Mutating a minibinder against a DUF370 protein

The target is a DUF370 domain-containing protein from Ammonifex, or possibly one domain of it. Its site is an exposed beta strand edge flanked by helices, and the binder is a 94-residue minibinder. Nothing here is measured in a lab: every structure and every outcome is a computed prediction.

Target sequence: MLVHLGGDVTVHKKEIVAILNSEVGEAPSTKEFLRAMRDEGRLINLAGESKRRSIVITSDKVYITYLSCSALKRRAENLLLED

Starting binder: DETVTSTNADGESSTASLVDDNGEPPATLRRGGENSDHTVRVSRDPAERTVTVELYRRDGDREVLLFSFRQEIRSPASEASVDAFMDELRRLAQ

The binder's third strand pairs with that edge, with Pro26, Thr28 and Arg30 making backbone hydrogen bonds to target Asn21, Ile19 and Val17. Each mutant is built from and compared with the reference, the best design so far. All mutations are in the binder.

How would you describe the impact of changing arginine 30 to threonine, glutamate 34 to phenylalanine and leucine 66 to glutamine? Besides pairing with the strand, Arg30 touches target Lys14 and Ile16. Glu34, in a loop, also meets Lys14, and Leu66, on strand six, rests against target Phe33.

Result: Strongly negative, most likely. No reliable complex is predicted. Losing the packing of Arg30 or Leu66 could matter, but the three mutations cannot be separated.

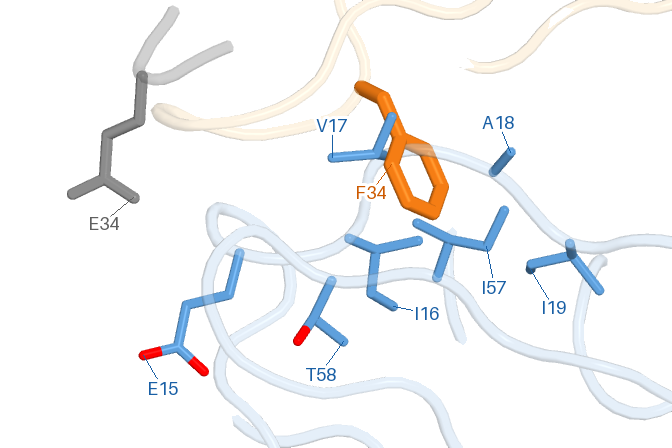
Glutamate 34 to phenylalanine on the reference pose near target Val17 and Ile57, with the old side chain gray, the new one orange and target residues blue. Throughout, dashed lines are the polar contacts of just the one model drawn; only those that persist from model to model count as bonds in the text.

What do serine 17 to valine, serine 68 to proline and glutamine 94 to arginine do to binding? Ser17, on strand two, grazes target Lys73. The backbone of Ser68, on strand six, hydrogen bonds to target Ser29 and Thr30, while the terminal Gln94 has no lasting contact.

Result: They are predicted to impair it severely, and the binder cannot be placed with confidence. Proline is a plausible culprit, since it lacks a backbone NH and fits strands poorly, but it is not tested alone.

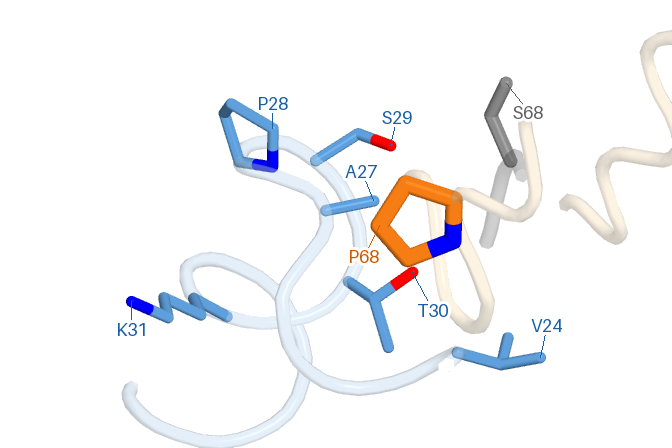
Serine 68 to proline on the reference pose, near target Ser29 and Thr30.

How would binding shift with threonine 15 to asparagine, glutamate 34 to glutamine and asparagine 35 to glutamine? Thr15, on strand two, brushes target Glu77 and Leu80. Glu34 meets target Lys14, and its loop neighbor Asn35 bonds to the backbone of target Ile16 and touches Val17.

Result: It would likely weaken greatly. These chemically modest changes leave no trustworthy pose, so there are no contacts to explain the drop.

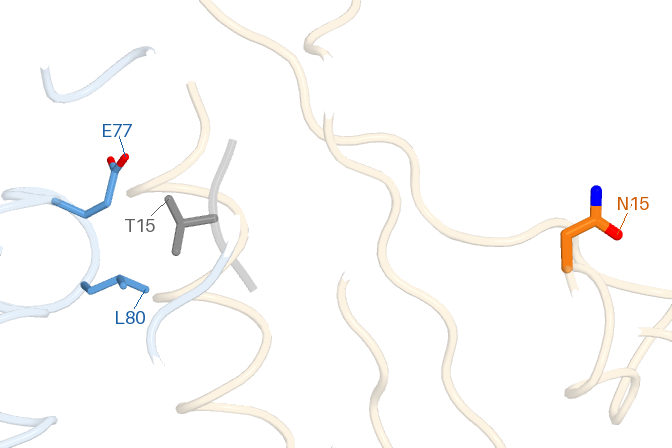
Threonine 15 to asparagine on the reference pose, near target Glu77 and Leu80.

Would asparagine 8 to leucine, arginine 30 to phenylalanine and histidine 38 to tyrosine make a stronger or weaker candidate? The loop residue Asn8 has no regular partner, Arg30 lies against target Lys14 and Ile16, and His38, on strand four, touches target Val17.

Result: Stronger, the prediction suggests, and this becomes the reference. Phe30 keeps the backbone bond and nestles among target Lys13, Ile16, Val17, Ile19 and Ala76. Tyr38 reaches target Ile57 as well as Val17, which Leu8 just grazes. Aromatic rings probably suit this largely hydrophobic patch, though no single mutation can take the credit.

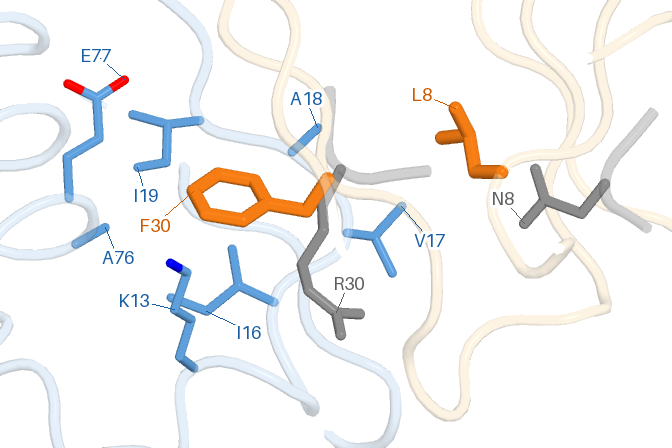
Arginine 30 to phenylalanine and asparagine 8 to leucine, with target Ile16, Val17, Ile19 and Ala76.

How do threonine 15 to serine, proline 25 to isoleucine and glutamate 34 to aspartate change affinity? Thr15 skims target Glu77, and the loop residue Pro25 sits against target Cys69, Ser70 and Lys73. Glu34 now shares a backbone bond with target Lys14 but lies near the similarly charged Glu15.

Result: They probably raise predicted affinity, and all three carry forward. Ser15 and Ile25 make only light contacts, while Asp34 keeps the backbone bond without crowding target Glu15. Reduced repulsion may contribute.

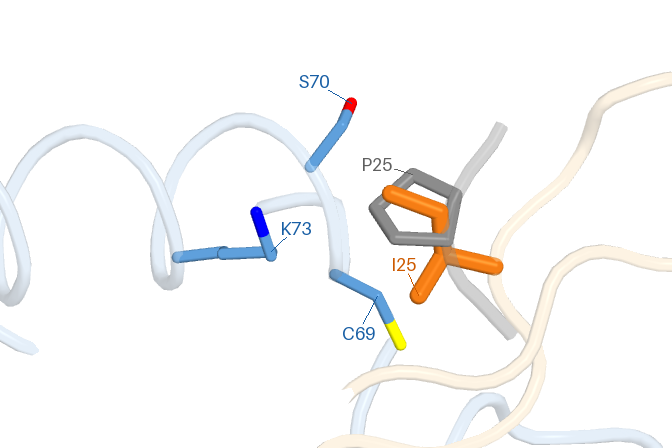
Proline 25 to isoleucine, with target Cys69, Ser70 and Lys73.

Does serine 17 to threonine raise, lower or preserve binding? In this reference, Ser17 leans on target Lys73.

Result: It preserves predicted binding, so the reference stays. Thr17 touches the same lysine, and its extra methyl group apparently adds little.

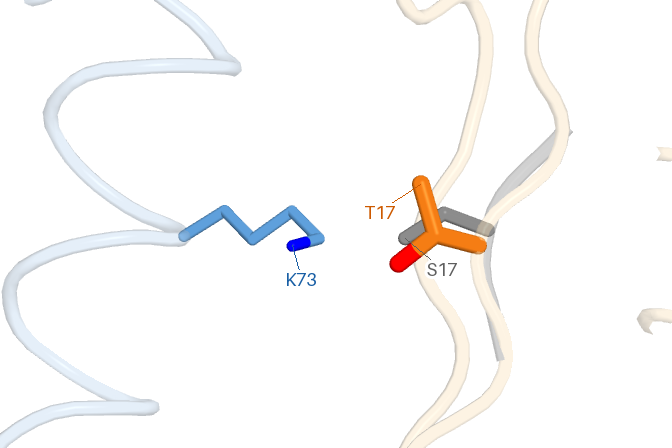
Serine 17 to threonine beside target Lys73.

What is the impact of threonine 28 to valine? Thr28 pairs with the backbone of target Ile19 and touches Lys73.

Result: Negligible, most likely, and the mutation is not kept. The similarly shaped valine retains both contacts, suggesting that the hydroxyl is dispensable.

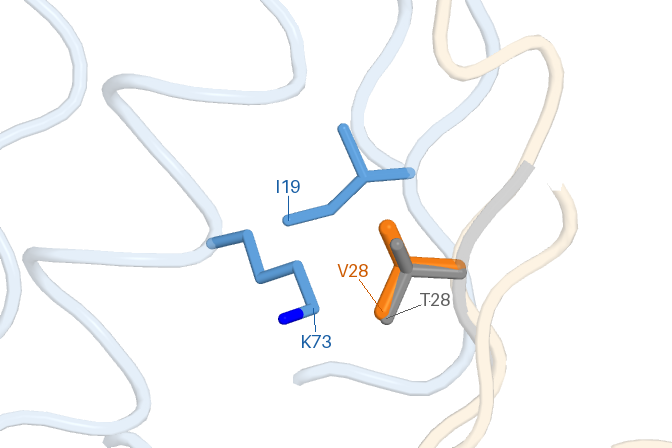
Threonine 28 to valine, with target Ile19 and Lys73.

What does phenylalanine 67 to arginine do to binding? Phe67, on strand six, fits against target Leu20, Thr30 and Ile57.

Result: It sharply impairs predicted binding, and no dependable pose emerges. This single mutation points directly at position 67, where a mostly nonpolar patch probably welcomes a ring and cannot compensate for burying a charge.

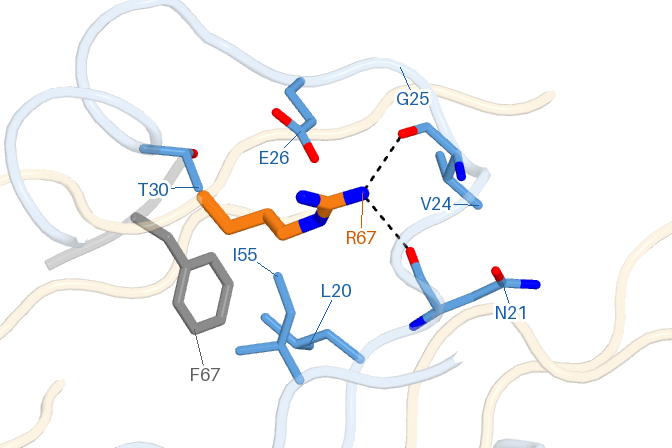
Phenylalanine 67 to arginine, with target Leu20, Val24 and Thr30.

How would binding shift if the binder took on proline 26 to leucine? Pro26, on strand three, makes a backbone bond with target Asn21.

Result: It is expected to strengthen, and this mutant becomes the reference. Leu26 keeps the bond and adds packing against target Val24. The Ile25 backbone also bonds to target Asn21, and Ser17 to target Lys73. The added hydrophobic contact likely helps secure this end of the strand pair.

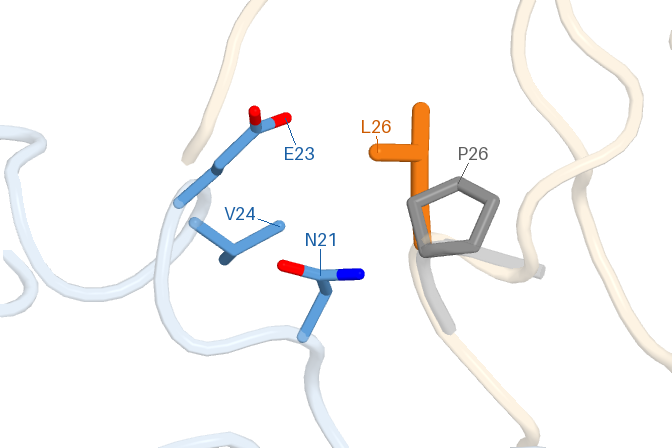
Proline 26 to leucine, with target Asn21, Glu23 and Val24.

Would the asparagine 35 to arginine mutant be a stronger or weaker candidate? Asn35 bonds to the backbone of target Ile16 and touches Val17.

Result: Neither; it is predicted to be equivalent, and Asn35 stays. Arginine adds hydrogen bonds to the backbone of target Lys13 and Lys14, but the cost of ordering a long side chain may offset them.

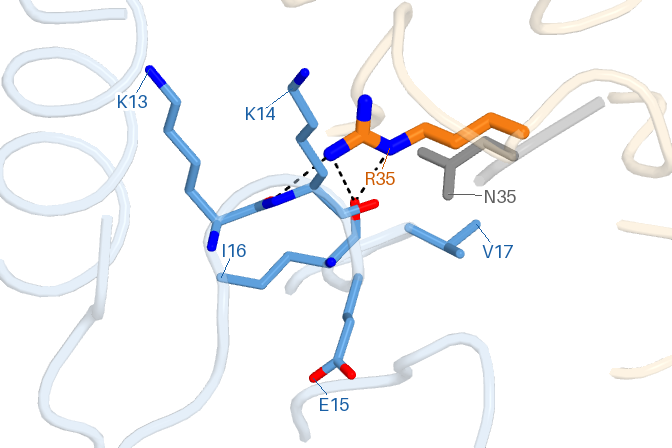
Asparagine 35 to arginine, with target Lys13 through Val17.

How does serine 68 to alanine change affinity? Ser68 bonds through its backbone to target Ser29.

Result: It probably leaves computed affinity unchanged, and the reference stands. Ala68 makes the same bond. Together with the earlier proline mutant, this suggests that the backbone matters more here than the hydroxyl.

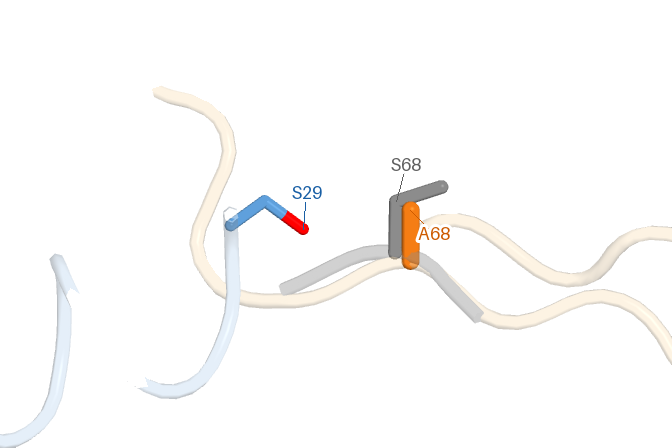
Serine 68 to alanine beside target Ser29.

Does arginine 57 to leucine raise, lower or preserve binding? Arg57, on strand five, lies near target Arg42 in the starting design but has no consistent contact in the reference.

Result: It preserves modelled binding and is not adopted. Leu57 also stays clear of the target, so there is presumably little repulsion left to relieve.

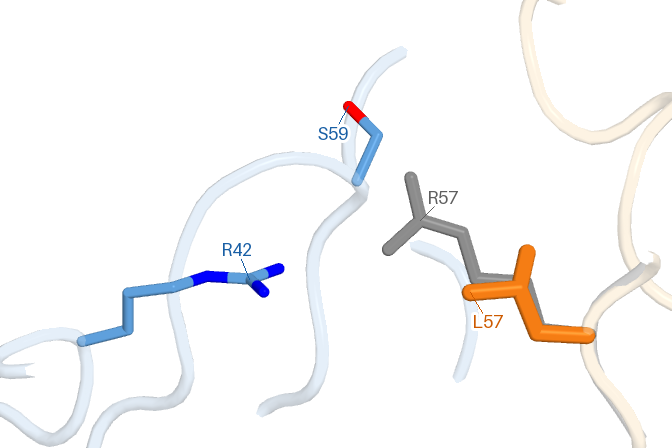
Arginine 57 to leucine, with target Arg42 and Ser59.

How would you describe the impact of glycine 33 to arginine? Gly33 sits in a loop, just within reach of target Lys14.

Result: Positive, most likely, making this the new reference. Arg33 finds no lasting partner, and Asn35 loses its contacts with target Ile16 and Val17. The contacts do not explain the predicted gain.

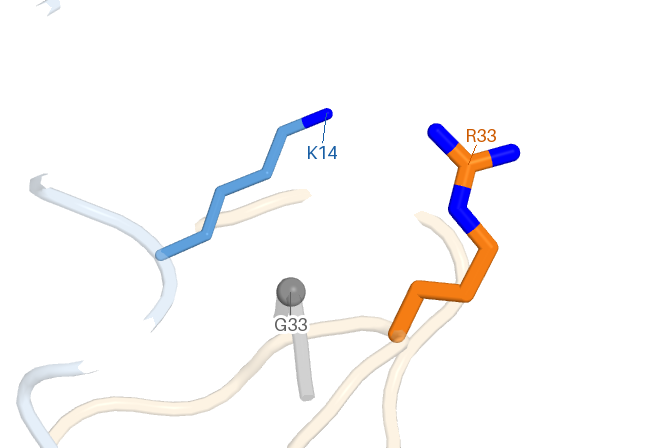
Glycine 33 to arginine near target Lys14.

What does glutamate 72 to alanine do to binding? Glu72 is on strand six and does not engage the target.

Result: It leaves predicted binding unchanged, so the reference remains. Ala72 makes no stable contact either, as fits a position outside the interface.

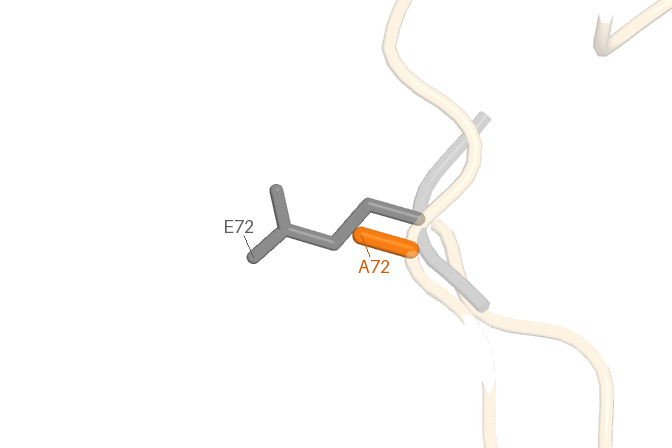
Glutamate 72 to alanine, with no target residue close enough to draw.

How would binding shift with phenylalanine 30 to isoleucine, tyrosine 38 to asparagine and leucine 66 to aspartate? Phe30 covers target Ile16, Val17, Ile19 and Ala76, Tyr38 touches Val17, and Leu66 meets target Phe33.

Result: It is predicted to weaken greatly. Ile30 keeps the backbone bond but no longer packs against Val17 or Ala76. Asn38 and Asp66 keep their neighbors, now presenting polar groups to hydrophobic side chains. Reduced coverage and mismatched chemistry could both contribute.

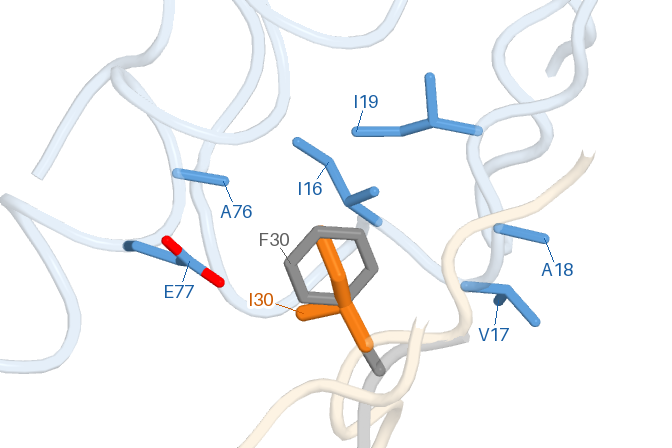
Phenylalanine 30 to isoleucine, with target Ile16, Val17, Ile19 and Ala76.

Would serine 17 to alanine, threonine 28 to proline and aspartate 34 to glutamate give a stronger or weaker candidate? Ser17 hydrogen bonds to target Lys73, Thr28 pairs with target Ile19 and touches Lys73, and Asp34 grazes target Lys14.

Result: Far weaker, by prediction. Ala17 loses its hydrogen bond, while Glu34 settles against Lys14. Pro28 touches target Ile19, Cys69 and Lys73 but loses its backbone bond, and the one between Phe30 and target Val17 also disappears. Proline probably disrupts the strand pairing, although the other mutations may share responsibility.

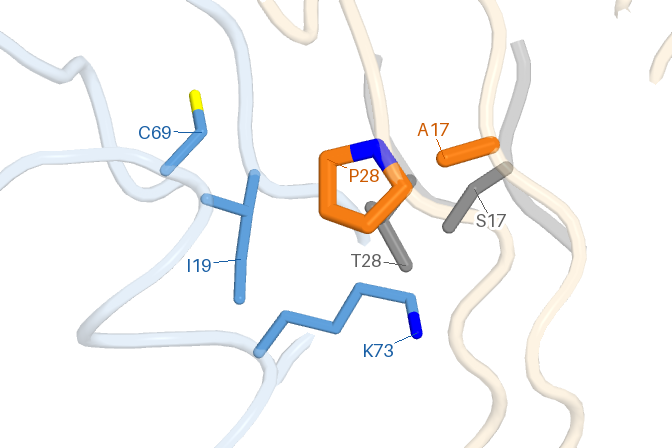
Threonine 28 to proline and serine 17 to alanine, with target Ile19, Cys69 and Lys73.

The best design overall is the mutant that introduces Arg33, which also carries Leu8, Ser15, Ile25, Leu26, Phe30, Asp34 and Tyr38. It ranks far above the start, with a confidently predicted interface.

Final binder: DETVTSTLADGESSSASLVDDNGEILATLFRGRDNSDYTVRVSRDPAERTVTVELYRRDGDREVLLFSFRQEIRSPASEASVDAFMDELRRLAQ

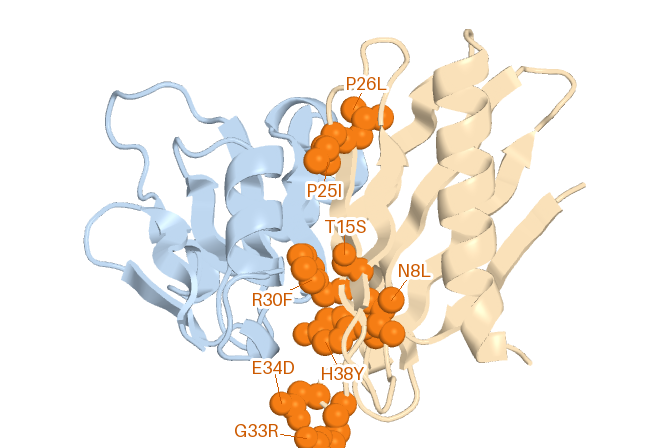
The whole final complex, with the target pale blue, the binder pale orange and side chains that differ from the start as orange spheres.

The predictions favor an intact strand pair, joining binder positions 26, 28 and 30 to target Asn21, Ile19 and Val17, surrounded by hydrophobic packing. Single mutations support leucine at 26 against target Val24 and phenylalanine at 67 against target Leu20, Thr30 and Ile57, while threonine and valine serve equally at 28. Combined mutations suggest aromatic rings at 30 and 38 around target Val17, and leucine at 66 against target Phe33.

At the rim, the best model uses serines at binder positions 15 and 17 to bond with target Glu77 and Lys73, and either serine or alanine at 68 keeps the backbone bond to target Ser29. The predictions argue against arginine at 67 and, less directly, against polar replacements at 38 and 66 or proline at 28 and 68, where the backbone needs to hydrogen bond.